# Designing an antibody Fv against Sm D1

The target is the Sm domain of the probable small nuclear ribonucleoprotein Sm D1 from Caenorhabditis elegans.

Target sequence: KLVRFLMKLSHETVNIELKNGTQVSGTIMGVDVAMNTHLRAVSMTVKNKEPVKLDTLSIRGNNIRYIILPDPL

Starting Fv, numbered sequentially along each chain: VH: EVQLVQSGAEVKKPGSSVKVSCKASGYNLIGSILHWVRQAPGQGLEWIGEIELVLDSIKYNQKFKDRATLTVDKSTSTAYMELSSLRSEDTAVYYCARLGGENGHFVLGVWGQGTLVTVSS VL: DIQMTQSPSSVSASVGDRVTITCKASQSIDDYLAWYQQKPGKSPKLLIYKDNNRASGVPSRFSDSGSGTDFTLTISSLQPEDFATYFCQQDYGDSPTFGGGTKVEIK

Modelled complex:
Amino acid sequence: KLVRFLMKLSHETVNIELKNGTQVSGTIMGVDVAMNTHLRAVSMTVKNKEPVKLDTLSIRGNNIRYIILPDPL
Amino acid sequence: EVQLVQSGAEVKKPGSSVKVSCKASGYNLIGSILHWVRQAPGQGLEWIGEIELVLDSIKYNQKFKDRATLTVDKSTSTAYMELSSLRSEDTAVYYCARLGGENGHFVLGVWGQGTLVTVSS
Amino acid sequence: DIQMTQSPSSVSASVGDRVTITCKASQSIDDYLAWYQQKPGKSPKLLIYKDNNRASGVPSRFSDSGSGTDFTLTISSLQPEDFATYFCQQDYGDSPTFGGGTKVEIK
């Protein structure tokens, strides 16, 4: 149910916290039923490090702690 | 054009180890999930494992977990697969392949050229 | 692990023939299946992924059908460049698995 909602968020920019504390900001290209997530235009911040820019990032759903959706939803 | 370029063929003795490299041409691998797959002569494909390069999150096929090691050198954007305690049945072409989104689907759309590892006395 | 059983292991066919290859999963994989083509000495090449999506440059004579456990790759009119080995792959669970392959040979 939540996954189906997230699958509709293509082209939305989101913030994702990973289970290891890494923060990711990027635009969703796709989400599948296991919450595996593809992003573009990514800014990634490992805990206590400077942000790193990536063109794309693929994240296995089991590494996601939560996704922060854009305002307003 | 995106390519995965692998290290060259190797001939190894039983009991030794091999380390195969995989590097992207034209982009940075760091945002990718990379699979390692092998194909013995005349055989189908066998999954060894995957590494999520940013997170160093690794999954192994249980068959290989005691002998395979997946690593990445983030400074060179190069992934490695090391297989130890080689036997003759480990003779195969070893591939890296990038798992990437295509219209929201996770597919192995980019493959390395393959690295032949021959294990013989 | 989800087992992928592919049949036939080989097929002998002529140019213009319709070729059908099947792949059966040991449990439902929804539509999380991809098909690859591999020519001798080359890396696998993605053909089709779920929802009958053809990869860039793949001609329309290639199609797939099925969902759940039973999947079919069809080549509607075989061309000389289609003689190759074909295999399916699932990525529904945590560990992908591959079918054993189907070699399409000249009759």
């Amino acid at each position: 149910k939540l996954v189906r909602f997230l699958m509709k968020l293509s082209h939305e920019t989101v913030n994702i916290e990973l289970k290891n504390g890494t923060q990711v900001s990027g635009t969703i290209m796709g989400v599948d039923v296991a919450m595996n997530t593809h992003l573009r235009a990514v800014s990634m911040t490992v805990k206590n490090k400077e942000p790193v820019k990536l063109d794309t990032l693929s994240i296995r759903g089991n590494n996601i702690r939560y996704i922060i959706l854009p305002d307003p939803l | 054009e995106v390519q995965l370029v692998q290290s060259g063929a190797e001939v190894k003795k039983p009991g030794s180890s091999v380390k195969v490299s995989c590097k992207a041409s034209g982009y940075n691998l760091i945002g990718s999930i990379l699979h390692w797959v092998r194909q013995a002569p005349g055989q189908g494909l066998e999954w060894i494992g995957e590494i999520e390069l940013v997170l160093d999150s690794i999954k192994y096929n249980q068959k290989f977990k005691d002998r395979a090691t997946l690593t990445v050198d983030k400074s060179t954007s190069t992934a490695y697969m090391e297989l130890s305690s080689l036997r003759s049945e480990d003779t195969a072409v070893y591939y890296c392949a990038r798992l990437g989104g295509e219209n929201g689907h996770f597919v192995l759309g980019v493959w390395g050229q393959g690295t032949l590892v021959t294990v013989s006395s | 692990d989800i087992q992928m059983t592919q049949s036939p292991s080989s097929v002998s066919a002529s140019v213009g023939d319709r070729v059908t290859i099947t792949c059966k999963a040991s449990q439902s994989i929804d539509d999380y299946l991809a098909w690859y083509q591999q020519k001798p000495g080359k890396s696998p090449k993605l053909l089709i992924y779920k929802d009958n999506n053809r990869a860039s440059g793949v001609p329309s004579r290639f199609s797939d059908s099925g969902s759940g456990t039973d999947f079919t790759l069809t080549i509607s009119s075989l061309q000389p460049e289609d003689f190759a080995t074909y295999f399916c792959q699932q990525d529904y669970g945590d560990s992908p698995t591959f079918g054993g392959g189907t070699k399409v040979e000249i009759k």

All structures and binding outcomes here are computed predictions, and none has been measured.

## The heavy-chain loops

In round 1, the predicted interaction between the target and the heavy-chain p.His35Trp and p.Gly101His variant is essentially unaffected. Heavy-chain position 35 only grazes target Arg60 with either side chain. Heavy-chain Gly101 just reaches target His38, whereas histidine hydrogen-bonds to target Thr56 and Ser58. However, the pose shifts, and heavy-chain Glu52 loses its bond to the target Arg60 backbone. Gains and losses may cancel, and the starting design remains the baseline.

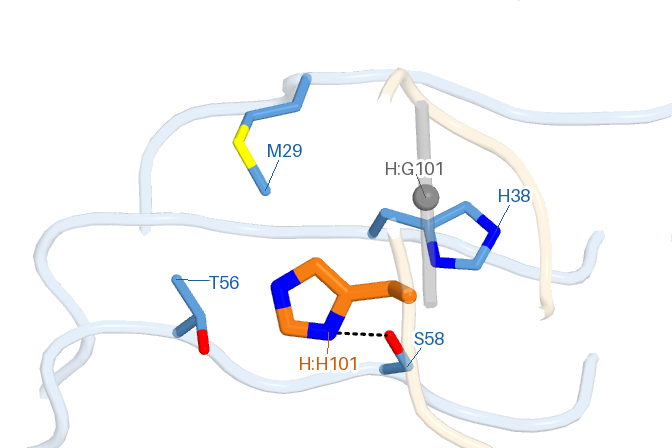
Heavy-chain p.Gly101His with target Met29, His38, Thr56 and Ser58, the old side chain in gray, the new in orange and the target in blue. Throughout, dashed lines are the polar contacts of just the one model drawn; the description keeps to bonds found in a majority of the models.

In round 2, the heavy-chain p.Ile30Lys variant is predicted to bind the target worse. The isoleucine, in CDR-H1, brushes target Leu54. A charge may be unwelcome beside that leucine, but the variant has no reliable pose in which to check this.

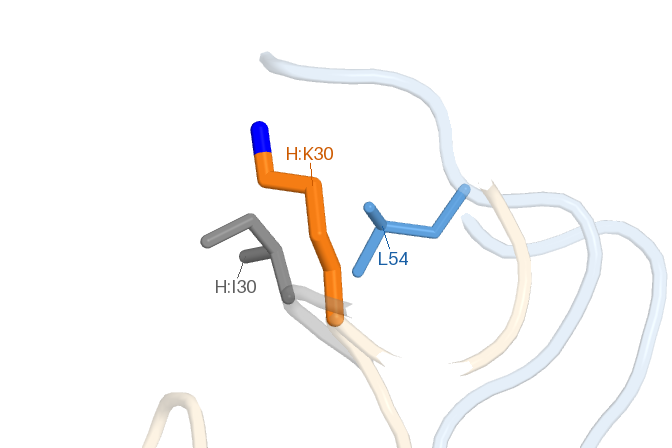
Heavy-chain p.Ile30Lys beside target Leu54.

In round 3, the heavy-chain p.Gly101Phe variant's modelled binding outperforms the baseline. Where glycine offers almost nothing, the ring reaches from CDR-H3 to lie against target Met29, Gly30 and His38. Burying this strand surface probably outweighs the lost contact between heavy-chain Val54 and target Leu57. The change is carried forward.

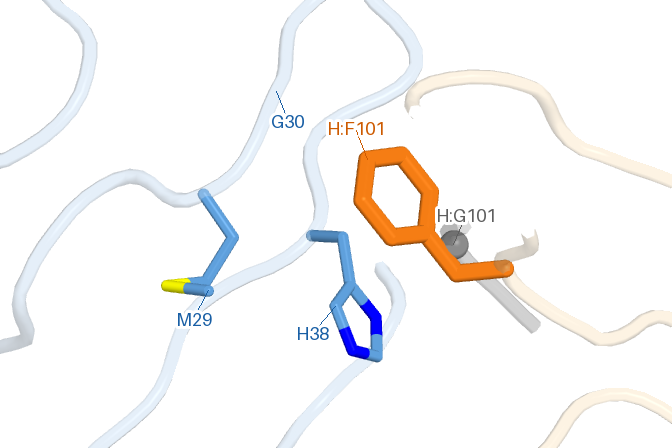
Heavy-chain p.Gly101Phe with target Met29, Gly30 and His38.

After heavy-chain p.Ser57Glu in round 4, the binder is expected to hold the target more loosely than the baseline does. The CDR-H2 serine hydrogen-bonds to target Asn63, while glutamate merely rests against it and bonds to target Asn20. Heavy-chain Glu52 also loses its bond to target Asn63. Although contacts form elsewhere, neighbouring carboxylates may be interfering with each other.

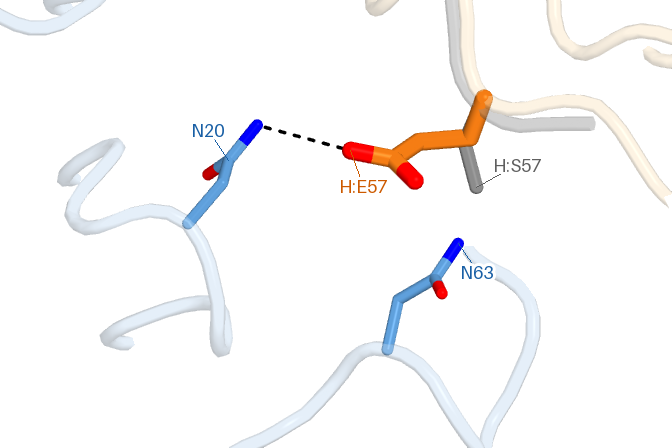
Heavy-chain p.Ser57Glu with target Asn20 and Asn63.

For round 5, consider heavy-chain p.Phe106Leu. Relative to the baseline, predicted affinity is sharply lowered. This CDR-H3 phenylalanine covers target Asp32, Asn36, Thr37 and His38, and with leucine the binder cannot be placed with confidence. Hydrophobicity alone seems a poor substitute for a broad, flat ring.

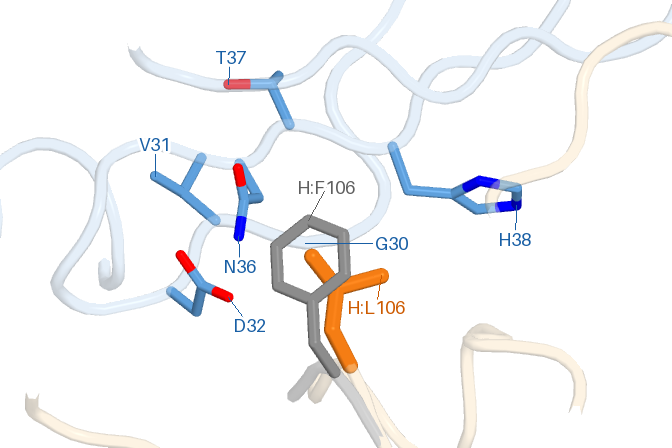
Heavy-chain p.Phe106Leu near target Asp32, Asn36, Thr37 and His38, with the old binder laid onto the new pose.

## Around target Arg60 and the nearby strands

In round 6, the computed interaction between the target and the light-chain p.Asp91Asn variant is about unchanged. The CDR-L3 aspartate forms a salt bridge with target Arg60, while asparagine makes no lasting contact. A bridge appears between light-chain Asp30 and target Arg4, so the lost one may be either offset or dispensable. The baseline stays.

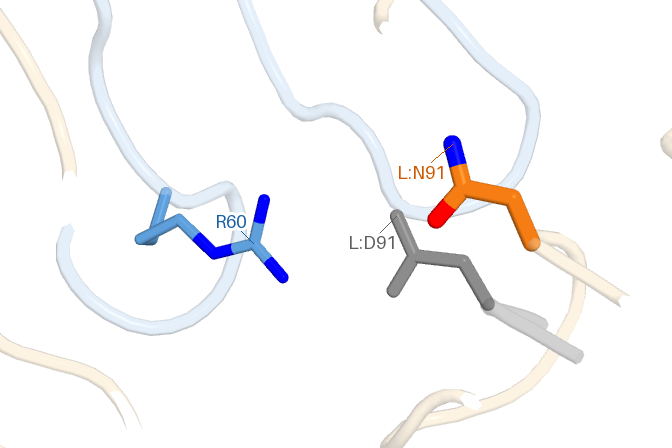
Light-chain p.Asp91Asn beside target Arg60.

In round 7, the heavy-chain p.Gly31Trp and p.Phe106Thr variant is predicted to bind far worse. In the baseline, heavy-chain Gly31 makes a backbone-to-backbone hydrogen bond with target Ser58, and heavy-chain Phe106 covers the patch around target Asn36. No dependable pose emerges for the variant. Added bulk at the first site, the missing ring at the second, or both could be responsible.

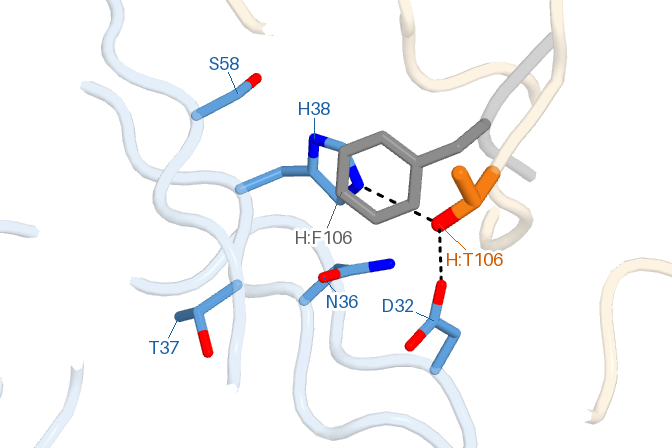
Heavy-chain p.Phe106Thr with target Asp32, Asn36, Thr37, His38 and Ser58.

In round 8, the light-chain p.Asp91Ser variant's predicted binding slightly outperforms the baseline, and the change is kept. Like asparagine, serine gives up the salt bridge to target Arg60 and finds no steady partner. The bridge therefore looks unnecessary, but the contacts do not explain why serine fares better.

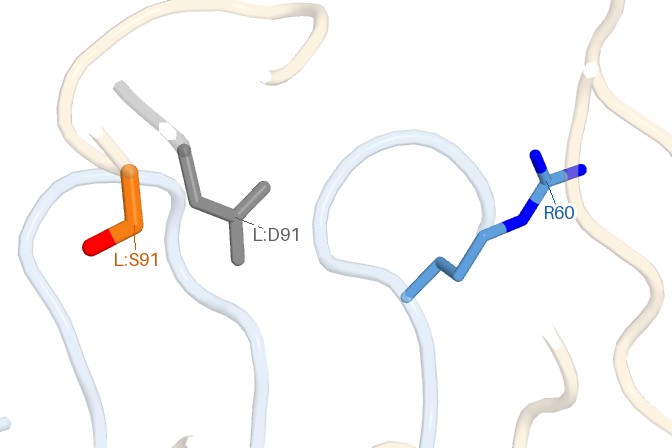
Light-chain p.Asp91Ser beside target Arg60.

After heavy-chain p.Glu52Leu and p.Phe101Leu in round 9, the modelled binder holds the target more loosely than the baseline does. Heavy-chain position 52 trades a hydrogen bond to target Asn63 for nonpolar contact with target Leu57. Heavy-chain Leu101 touches the same residues as the ring did, while heavy-chain Leu55 leaves target Leu18 and some light-chain packing disappears. The lost bond and the smaller side chain are both plausible costs, and this round cannot separate them.

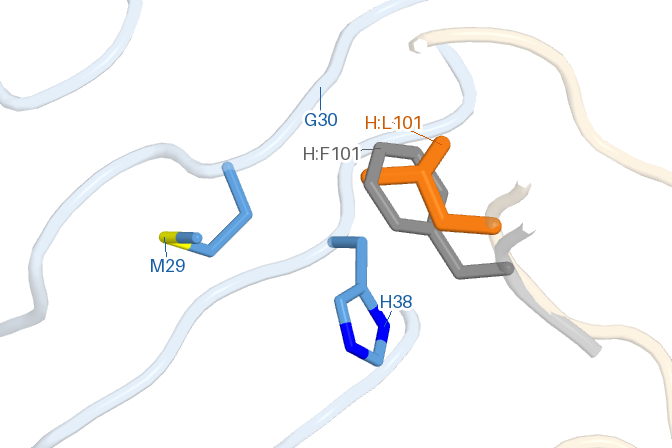
Heavy-chain p.Phe101Leu with target Met29, Gly30 and His38.

For round 10, consider heavy-chain p.Ile33Ser. Predicted affinity is neither clearly raised nor lowered, so the baseline stays. The CDR-H1 isoleucine sits against target Ser58 and Arg60, whereas serine scarcely reaches the arginine. New contact between heavy-chain Leu55 and target Asn20 may compensate.

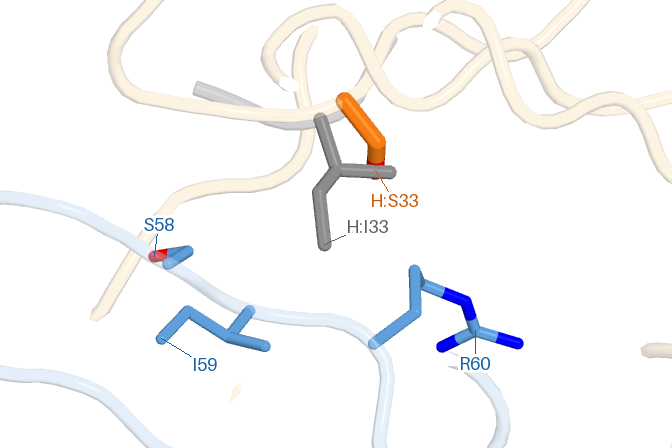
Heavy-chain p.Ile33Ser with target Ser58, Ile59 and Arg60.

In round 11, the predicted interaction between the target and the heavy-chain p.Leu99Glu variant benefits slightly. The CDR-H3 leucine has no stable target contact, but glutamate forms a salt bridge with target Arg60. The gain may be small because heavy-chain Glu50 loses its packing against that arginine and the like-charged heavy-chain Lys59 comes close to it. The change joins the baseline.

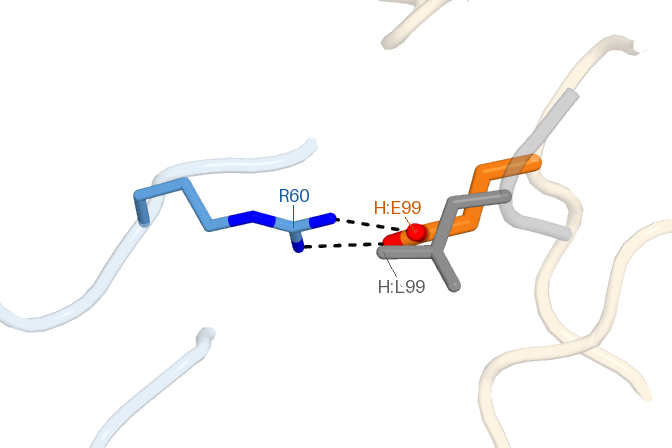
Heavy-chain p.Leu99Glu beside target Arg60.

In round 12, the light-chain p.Asp94Glu variant is expected to bind about as well as the baseline and is not kept. Neither acid engages the target steadily from this CDR-L3 position, so the longer side chain apparently has little to act on.

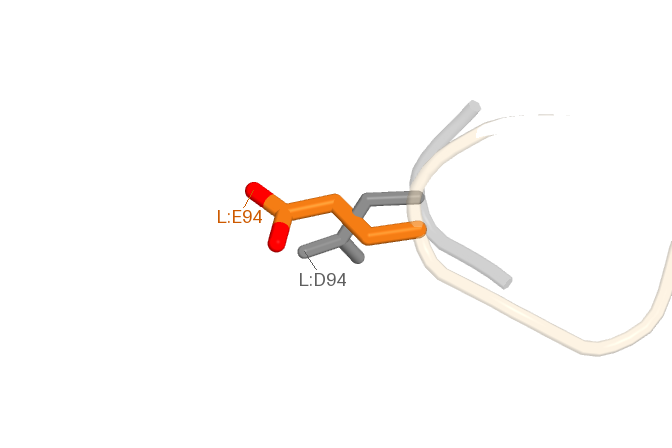
Light-chain p.Asp94Glu, with no target residue close enough to be drawn.

In round 13, the heavy-chain p.Ile33Leu variant's computed binding probably underperforms the baseline. Leucine keeps contact with target Arg60 but not Ser58, and heavy-chain Ile30 and Val54 lose target Leu54 and Leu57, respectively. Because serine is tolerated here without the Ser58 contact, any penalty more likely reflects leucine's shape disturbing nearby packing.

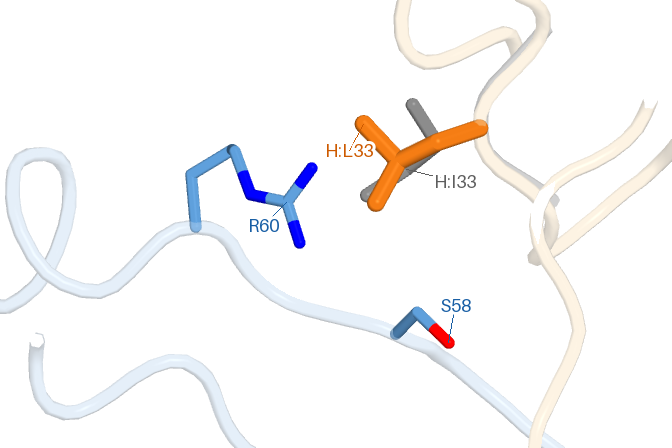
Heavy-chain p.Ile33Leu with target Ser58 and Arg60.

## The target surface from Leu54 to Asn63, and the His38 patch

Round 14 combines heavy-chain p.Ser32His, p.Glu52Gln and p.Ser57Glu with light-chain p.Asp94Glu. After these changes, the binder is predicted to hold the target more tightly than the baseline does, and all four are carried forward. Heavy-chain His32 hydrogen-bonds to target Thr56, where serine had no steady partner. Heavy-chain Gln52 bonds to the backbone of target Ser58 instead of to Asn63, and heavy-chain Glu57 preserves serine's bond to target Asn63. Light-chain Glu94 remains unengaged.

Recall that heavy-chain p.Ser57Glu alone is unfavourable in round 4. Removing the charge at heavy-chain position 52 may be what accommodates it now, although no single change can be credited.

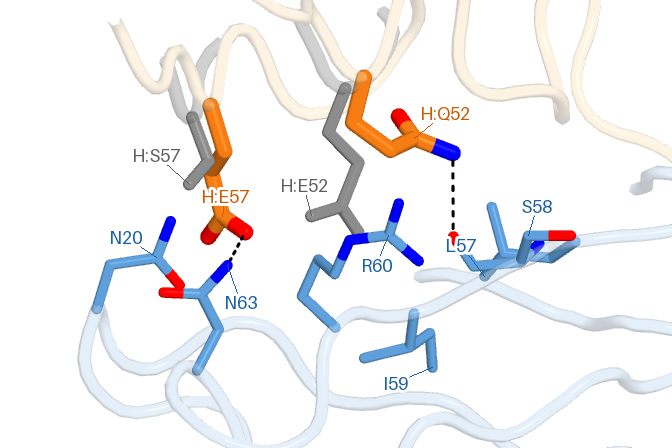
Heavy-chain p.Glu52Gln and p.Ser57Glu with target Asn20, Ser58, Arg60 and Asn63.

For round 15, consider heavy-chain p.Gly31Thr with light-chain p.Tyr92Val. Predicted affinity is slightly raised, and both enter the baseline. The threonine keeps glycine's backbone bond to target Ser58 and adds contact with target Leu54 and Thr56. The valine only skims target Val33, on which the tyrosine rested. Meanwhile heavy-chain Ile30 settles against target Met44 and Leu54, and heavy-chain Gln52 moves its bond to the target Arg60 backbone. A small, β-branched residue suits pairing with a strand, but its contribution is not isolated here.

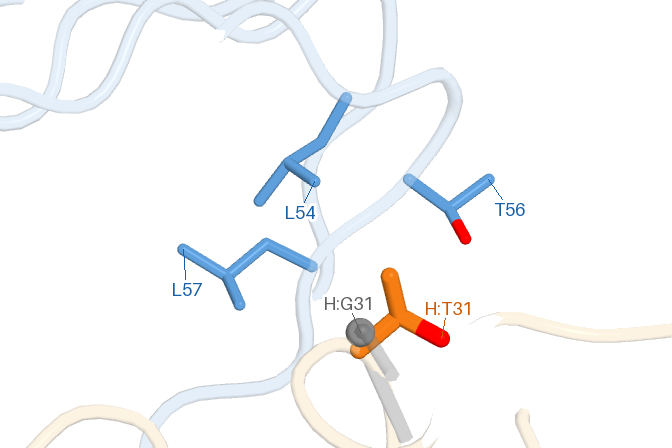
Heavy-chain p.Gly31Thr with target Leu54, Thr56 and Leu57.

Round 16 brings heavy-chain p.Thr31Leu, p.Ile33Pro, p.Gln52Asp and p.Phe101Tyr. The predicted interaction with the target suffers greatly. The replaced residues engage the target's Ser58 strand, Arg60 and His38 patch, and no trustworthy pose shows what their successors do. Proline could distort CDR-H1, and aspartate restores a charge near heavy-chain Glu57, but the cause remains unresolved.

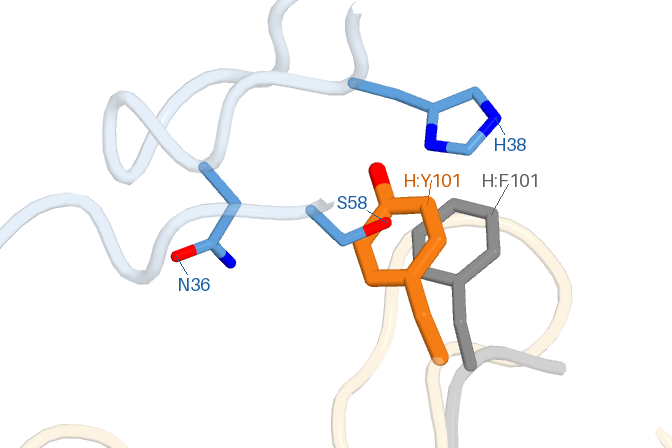
Heavy-chain p.Phe101Tyr with target Asn36, His38 and Ser58, the old binder laid onto the new pose.

In round 17, the heavy-chain p.Glu57Asp variant is modelled to bind about as well, and the baseline keeps glutamate. The shorter acid still hydrogen-bonds to target Asn63, suggesting that either length serves.

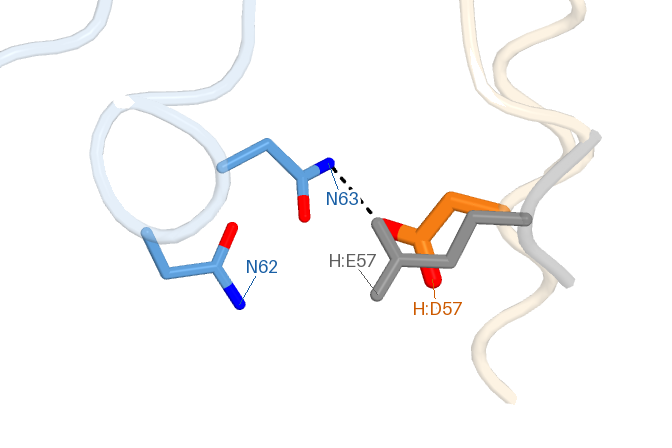
Heavy-chain p.Glu57Asp with target Asn62 and Asn63.

In round 18, the heavy-chain p.Phe106Ser variant's predicted binding underperforms the baseline. Of the ring's contacts with target Asp32, Asn36, Thr37 and His38, only a light touch on the histidine survives. Lost coverage fits every replacement tried here, though it does not explain why serine costs less than leucine did on an earlier baseline.

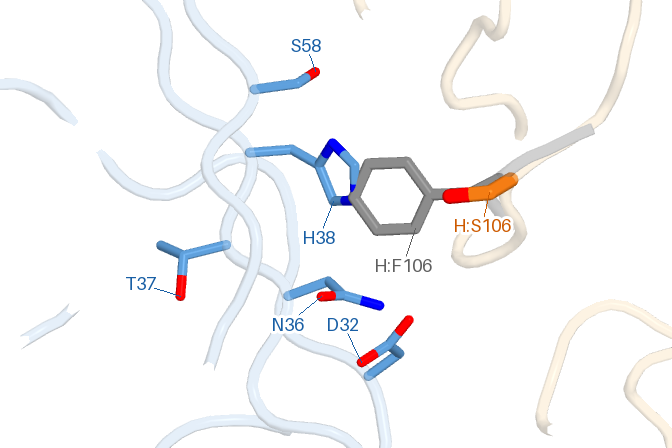
Heavy-chain p.Phe106Ser with target Asp32, Asn36, Thr37, His38 and Ser58.

## The whole interface

The best design comes from round 15 and is predicted to bind far better than the start. It carries heavy-chain p.Gly31Thr, p.Ser32His, p.Glu52Gln, p.Ser57Glu, p.Leu99Glu and p.Gly101Phe, with light-chain p.Asp91Ser, p.Tyr92Val and p.Asp94Glu.

Final Fv: VH: EVQLVQSGAEVKKPGSSVKVSCKASGYNLITHILHWVRQAPGQGLEWIGEIQLVLDEIKYNQKFKDRATLTVDKSTSTAYMELSSLRSEDTAVYYCAREGFENGHFVLGVWGQGTLVTVSS VL: DIQMTQSPSSVSASVGDRVTITCKASQSIDDYLAWYQQKPGKSPKLLIYKDNNRASGVPSRFSDSGSGTDFTLTISSLQPEDFATYFCQQSVGESPTFGGGTKVEIK

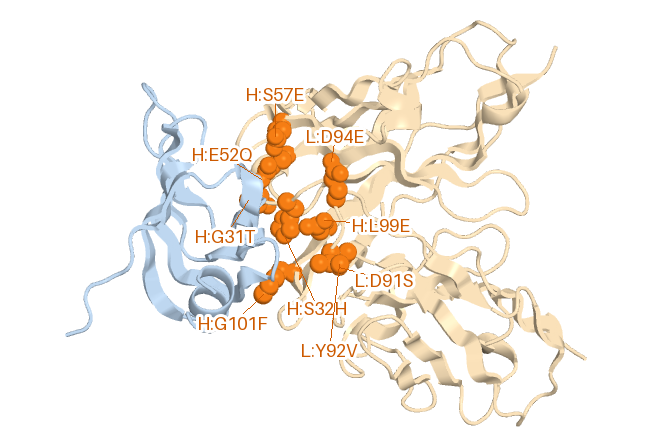
The final complex, with the target pale blue, the binder pale orange and side chains that differ from the start as orange spheres.

The predictions favor phenylalanine at heavy-chain positions 101 and 106, covering the strands around target His38, with light-chain Tyr32 alongside on target Asp32 and Val33. They favor acids at heavy-chain positions 50 and 99 facing target Arg60, but placement matters, since light-chain position 91 does slightly better with serine than with an acid.

Along the target's Ser58 strand, the preferred model has a small residue at heavy-chain position 31 that preserves the backbone hydrogen bond. Nonpolar heavy-chain Ile30, Val54 and Leu55 cover the target's leucines and Met44. Polar side chains suit heavy-chain positions 52 and 57, in the best design a neutral glutamine for the target backbone and an acid for target Asn63.

The predictions argue against removing the ring at heavy-chain position 106, against lysine at heavy-chain position 30 and probably against leucine at heavy-chain position 33. More tentatively, they discourage bulk at heavy-chain position 31 and acids at both heavy-chain positions 52 and 57 at once.